Mutating a nanobody against acylphosphatase

The surface of acylphosphatase that this nanobody covers is a beta strand bearing both hydrophobic and charged side chains. All structures and binding outcomes described here come from computation, and none has been measured.

Target sequence: MVAYRVFLSGIVQGVGFRAYTKTLAESYGLDGWVRNMPDGRVEVFVQGDKDTVWDFFKKLSEGPPLSKVELMEIRKEVIRDEERGFSVRY

Starting nanobody: QVQLQESGGGLVQTGGSLRLSCKASGRLSGNFYVAWSRQAPGKQREFVASIRENDDTEYYSGSVKGRFTVSRDNAKETVYLQMNDLKPEDSAVYYCAAAKAGGKAFTVDHYKYWGRGTQVTVSS

Modelled complex:
Amino acid sequence: MVAYRVFLSGIVQGVGFRAYTKTLAESYGLDGWVRNMPDGRVEVFVQGDKDTVWDFFKKLSEGPPLSKVELMEIRKEVIRDEERGFSVRY
Amino acid sequence: QVQLQESGGGLVQTGGSLRLSCKASGRLSGNFYVAWSRQAPGKQREFVASIRENDDTEYYSGSVKGRFTVSRDNAKETVYLQMNDLKPEDSAVYYCAAAKAGGKAFTVDHYKYWGRGTQVTVSS
């Protein structure tokens, strides 16, 4: 079990990125959330199996059509037992 | 004064892997970034990945699309770049660089200390 907070920069808002992230995380069975940041970035919290989370990062960096991920920041986090399922936050 | 020395470059086939090492000697005071950049012939040097010393926060260019991983071994004062699923467009001289944290981790202009580089060549 690992947990990360991820920040994505580039063309990542207004292109369906949050819906893409939620669908992707659910297909991997990962827990967490995704939100748009006021500065134009997308922020993700994700936790789960280490290998599964890193496969998720690879797909996350591809993004949905019309997106362009230019930078990905990956920060270690503490596992949060209360985080279940994967949601969009505001 | 900080000196940086890269190693681990070489010739590899498409789809292969390499692990680059950057050994830092000397001392950076405070919190710092150690970064990898690369420069292909006829192109500008571009940011690849970096790691922040105090919490191991990792930064990646979108151009490496989850194929590369940066890591650090404090005991050996060494930063690694694991490069997987290599493509011919990854062929370049790879440089290690360092800077004080507090600016942008992903801008090559922020980095003050640079190594001499190590060649990576990916054959098709």

Numbering runs sequentially along each chain and follows no antibody scheme. At the start, binder Glu58, Tyr60 and Gly62 form main-chain hydrogen bonds with target Ile74, Met72 and Glu70, respectively. Binder Thr57 and Tyr59 lie over target Glu73, while binder Phe47 and Phe106 touch target Leu71. Each round makes one mutation in the binder and compares it with the best design so far.

Round 1. Problem: What does Thr57Tyr do in CDR2? Solution: It is computed to be strongly unfavorable. Threonine rests against target Glu73 and Arg75, whereas tyrosine keeps only Arg75. Binder Phe47 also leaves target Leu71, and binder Arg52 moves away from target Arg75, suggesting that the large ring disturbs the fit.

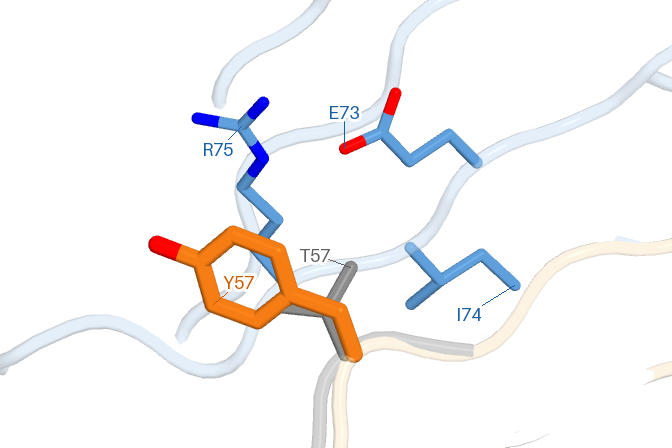
Thr57Tyr is shown with the old side chain in gray, the new one in orange, and target Glu73, Ile74 and Arg75 in blue. Each close-up shows one of several predicted models, with close polar atoms joined by dashes; only those that persist from model to model count as bonds in the text.

Round 2. Problem: How does Thr57Pro fare? Solution: The calculation disfavors it. Proline retains the contacts with target Glu73 and Arg75, but its neighbors rearrange: binder Asp56 reaches target Arg75 and the Lys76 backbone, binder Tyr59 meets target Leu71, and binder Arg52 leaves target Arg75. Proline's constrained backbone may suit this stretch poorly.

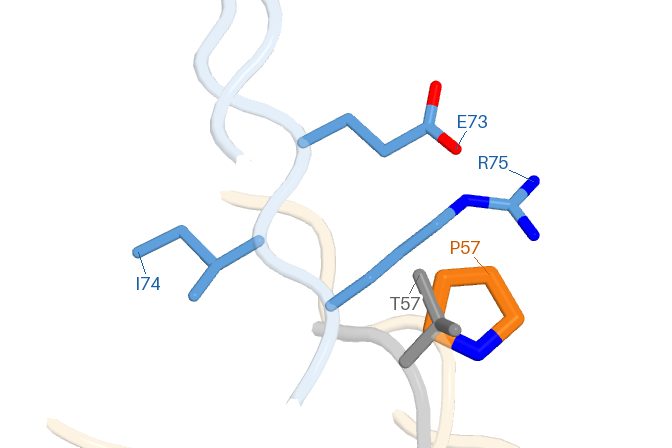
Thr57Pro is shown with target Glu73, Ile74 and Arg75.

Round 3. Problem: What follows from Thr57Val? Solution: Predicted affinity is about the same, and Thr57 stays. Valine has nearly the shape of threonine and likewise lies against target Glu73 and Arg75. A small branched side chain therefore seems to matter more than the hydroxyl.

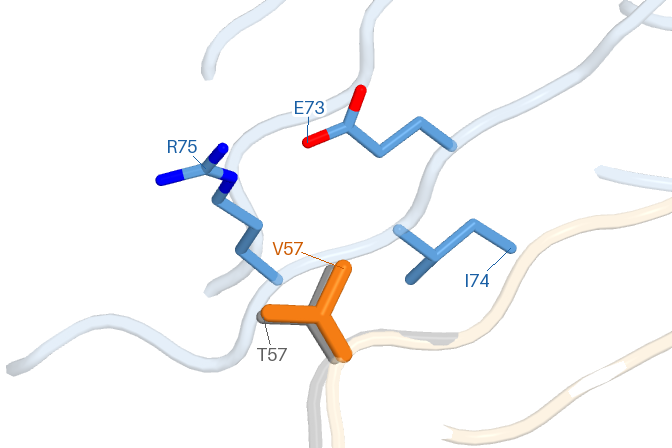
Thr57Val is shown with target Glu73, Ile74 and Arg75.

Round 4. Problem: What is the effect of Glu58Met in CDR2? Solution: It is expected to enhance affinity greatly, and it is carried forward. Glutamate offers only its main-chain hydrogen bond to target Ile74. Methionine keeps that bond and also settles against Ile74 and Trp54, which sits in a target helix. A flexible, nonpolar chain probably suits this hydrophobic patch much better than a carboxylate does.

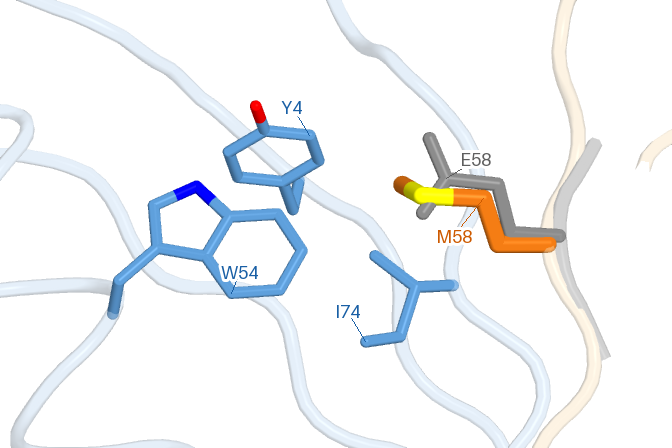
Glu58Met is shown with target Tyr4, Trp54 and Ile74.

Round 5. Problem: How does the Met58 design respond to Asp55Ser in CDR2? Solution: The mutation is strongly disfavored by the calculation. Aspartate only grazes target Lys76, and serine has no lasting contact. Binder Asp56, Tyr59 and Thr69 gain contacts with target Lys76, Leu71 and Trp54, respectively, while binder Arg52 parts from target Arg75. The aspartate may help shape the loop or attract the target's basic residues from a distance.

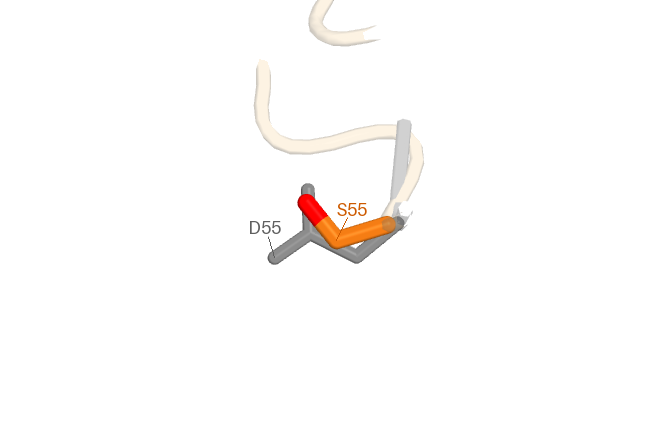
Asp55Ser is shown with no target residue near enough to draw.

Round 6. Problem: What does Met58Ile do? Solution: It is expected to reduce affinity sharply. The main-chain bond to target Ile74 survives, but the side-chain contacts with target Trp54 and Ile74 disappear. Isoleucine is hydrophobic too, yet its shorter, branched shape apparently cannot reach the patch.

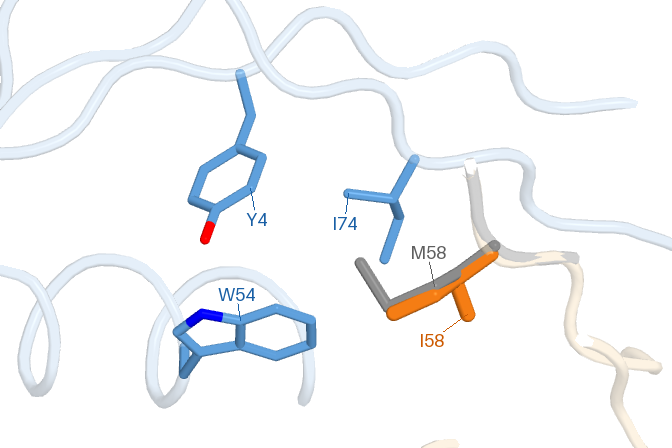
Met58Ile is shown with target Tyr4, Trp54 and Ile74.

Round 7. Problem: How does Asp56Glu fare in CDR2? Solution: It is computed to be roughly neutral, so Asp56 remains. Both acids form a salt bridge with target Lys76, whose flexible side chain can presumably accommodate either length.

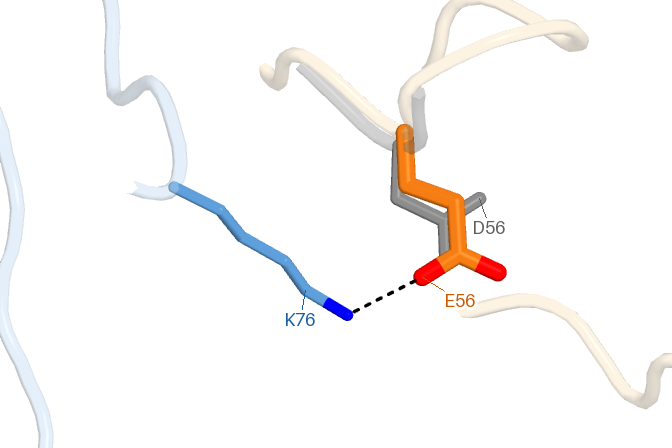
Asp56Glu is shown with target Lys76.

Round 8. Problem: What follows from Asp55Asn? Solution: It is computed to be unfavorable. Asparagine, like aspartate, just brushes target Lys76. Binder Tyr59 gains a hydrogen bond to target Glu73 and binder Thr69 meets target Trp54, while binder Arg52 again leaves target Arg75. Since the amide preserves size, the missing negative charge is a plausible cause.

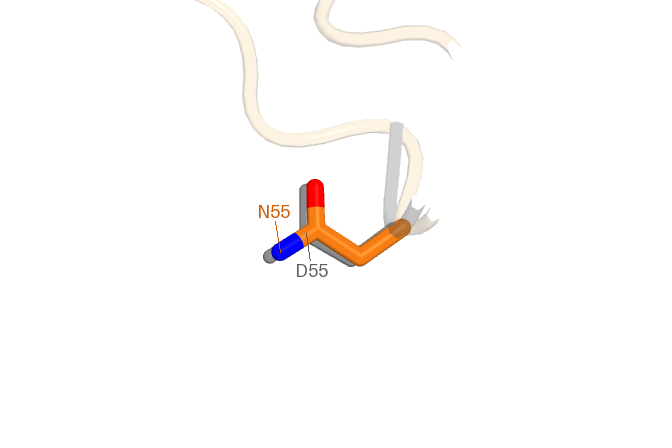
Asp55Asn is shown with no target residue near enough to draw.

Round 9. Problem: What is the effect of Phe106Asp in CDR3? Solution: The calculation favors it, and Asp106 joins Met58 in the best design so far. Both side chains lie against target Leu71, so the contacts do not explain the gain. The site may be exposed enough to prefer a small, well-solvated group.

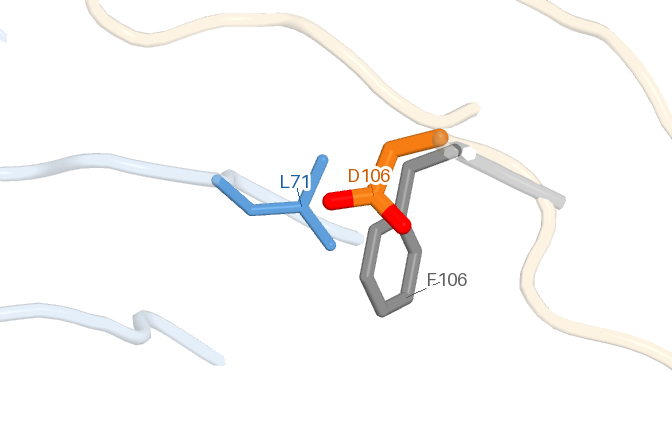
Phe106Asp is shown with target Leu71.

Round 10. Problem: How does this design respond to Glu53Leu in CDR2? Solution: Expected affinity is essentially unchanged, and Glu53 is retained. Neither residue makes lasting contact with the target, which may be why trading a charge for a hydrocarbon matters so little.

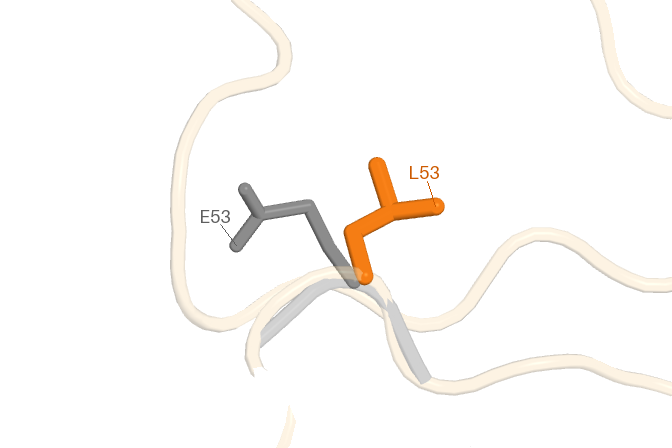
Glu53Leu is shown with no target residue near enough to draw.

Round 11. Problem: What does Met58Ile do with Asp106 present? Solution: It is again computed to be unfavorable. Isoleucine keeps the main-chain bond but gives up methionine's side-chain contacts with target Trp54 and Ile74, supporting the idea that reach matters here.

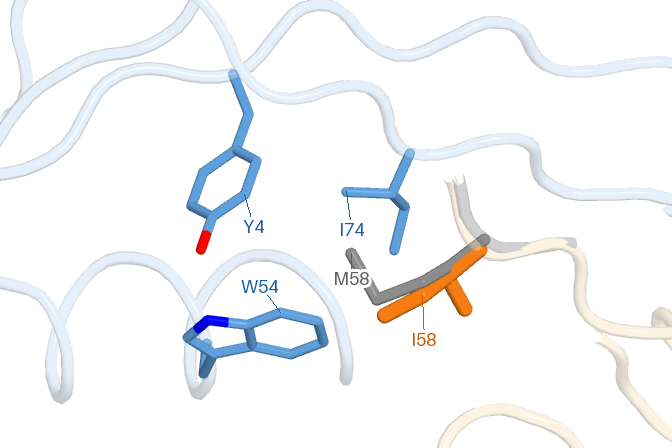
Met58Ile is shown with target Tyr4, Trp54 and Ile74.

Round 12. Problem: How does Asp106Ile fare? Solution: It is expected to reduce affinity. Isoleucine touches target Leu71 just as aspartate does, leaving no explanation in the contacts. With both phenylalanine and isoleucine behind aspartate, polarity or charge may count for more here than a hydrophobic match.

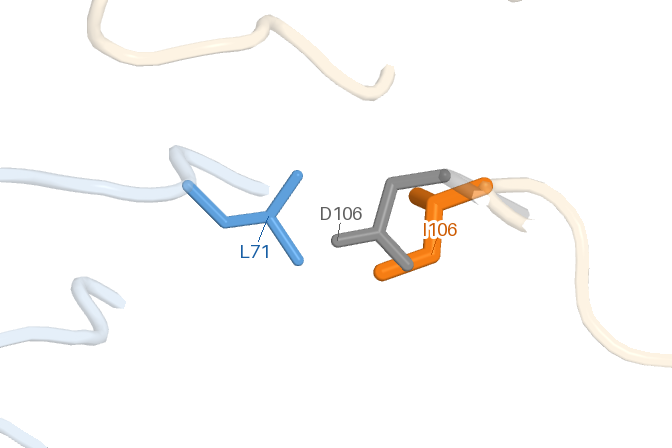
Asp106Ile is shown with target Leu71.

Round 13. Problem: What follows from Tyr59Phe in CDR2? Solution: The calculation shows no clear preference, and Tyr59 stays. Either ring rests on target Glu73, so the hydroxyl appears dispensable.

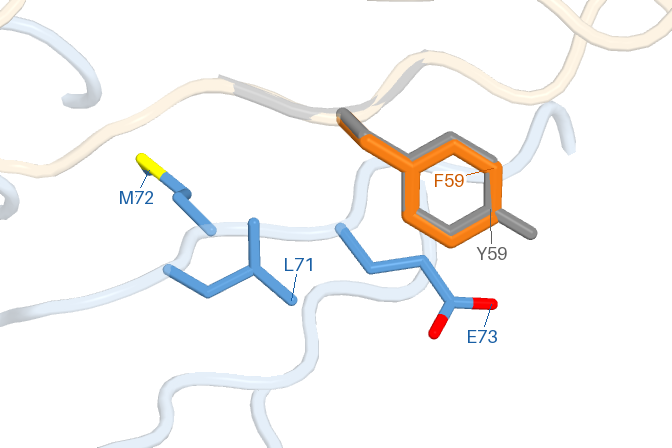
Tyr59Phe is shown with target Leu71, Met72 and Glu73.

Round 14. Problem: What is the effect of Tyr59Asn? Solution: It is disfavored by the calculation. Asparagine still contacts target Glu73, so no lost partner accounts for the result. A small amide may cover the strand less well than a broad ring.

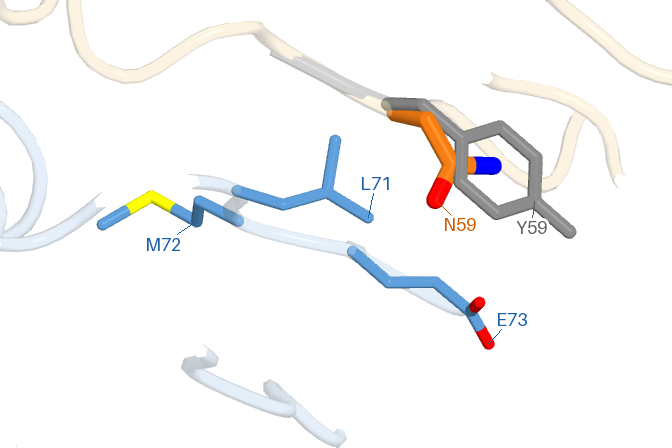
Tyr59Asn is shown with target Leu71, Met72 and Glu73.

Round 15. Problem: What does Tyr59Ser do? Solution: Affinity is expected to fall. Where tyrosine lies against target Glu73, serine only skims target Leu71, Met72 and Glu73. It is probably too short to fill the space the ring leaves.

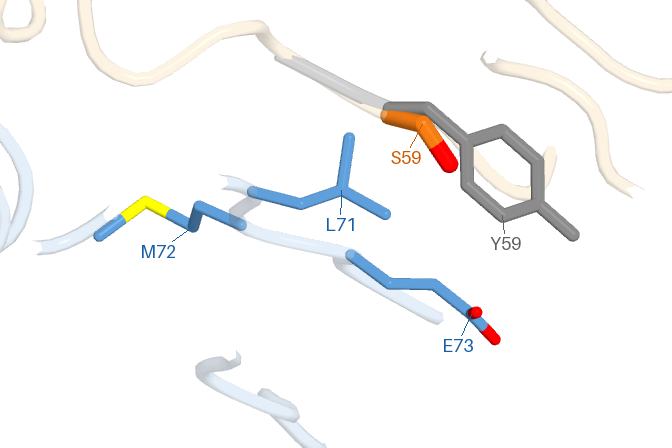
Tyr59Ser is shown with target Leu71, Met72 and Glu73.

Round 16. Problem: How does Asp55Phe fare? Solution: It is computed to be highly unfavorable. Contact with target Lys76 stays marginal, binder Asp56 gains a main-chain hydrogen bond to that lysine, and binder Arg52 leaves target Arg75. Serine, asparagine and phenylalanine all remove the charge and all separate these arginines, suggesting that Asp55 helps organize the loop.

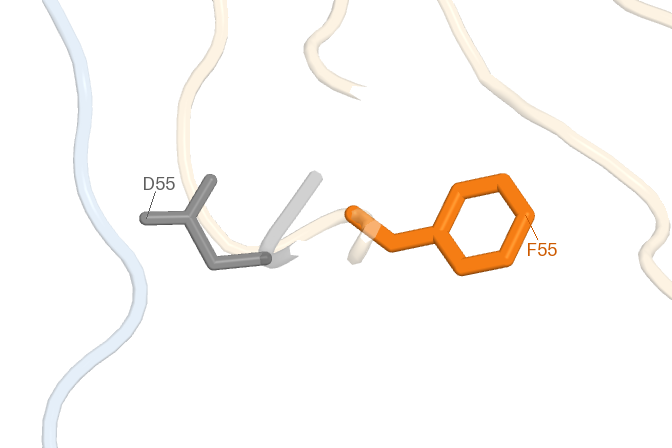
Asp55Phe is shown with no target residue near enough to draw.

Round 17. Problem: What follows from Tyr59Arg? Solution: The calculation disfavors it. Arginine keeps the contact with target Glu73, adds a salt bridge to it and reaches target Leu71, so the contacts alone do not explain the loss. Desolvating and ordering a flexible, charged chain may cost more than seating a rigid ring.

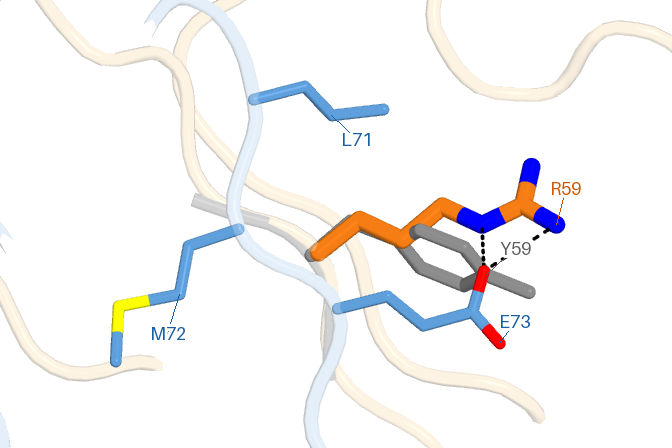
Tyr59Arg is shown with target Leu71, Met72 and Glu73.

Round 18. Problem: What is the effect of Met58Tyr? Solution: It is expected to reduce affinity. Tyrosine preserves the main-chain bond and the contacts with target Trp54 and Ile74. With the partners unchanged, the cause is uncertain, but a stiff ring with a polar tip may fit the patch less closely than methionine.

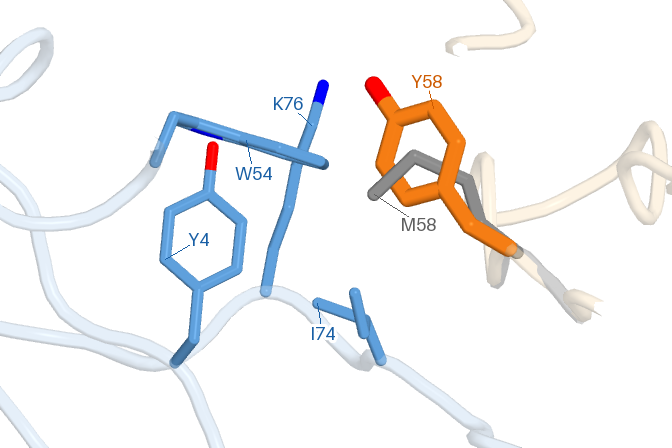
Met58Tyr is shown with target Tyr4, Trp54, Ile74 and Lys76.

The best design overall is Glu58Met/Phe106Asp. It is strongly favored over the starting nanobody, and its interface is predicted with confidence.

Final nanobody: QVQLQESGGGLVQTGGSLRLSCKASGRLSGNFYVAWSRQAPGKQREFVASIRENDDTMYYSGSVKGRFTVSRDNAKETVYLQMNDLKPEDSAVYYCAAAKAGGKADTVDHYKYWGRGTQVTVSS

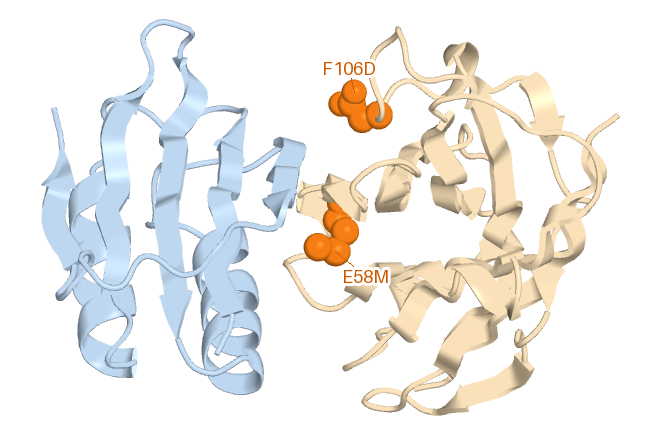
The final complex is shown with the target in pale blue, the binder in pale orange and the Glu58Met/Phe106Asp side chains as orange spheres.

The predictions favor a binder that pairs with the target's strand, through main-chain hydrogen bonds from binder positions 58, 60 and 62 to target Ile74, Met72 and Glu70. They also favor covering target Trp54 and Ile74 with a long, flexible, nonpolar side chain at binder position 58, where methionine surpasses glutamate, isoleucine and tyrosine. In the final model, binder framework residues Tyr60 and Thr69 also touch target Trp54, and binder Lys65 and Gly66 make backbone hydrogen bonds to target Ser61, although no mutation tests these contacts.

Elsewhere on the binder, the predictions favor a small branched residue at 57, an aromatic ring at 59, and aspartate at 55 and 106, while either acid serves at 56 opposite target Lys76. They disfavor tyrosine or proline at 57, small polar residues or arginine at 59, and phenylalanine or isoleucine at 106. They also argue against removing the charge at 55, even though that residue hardly meets the target.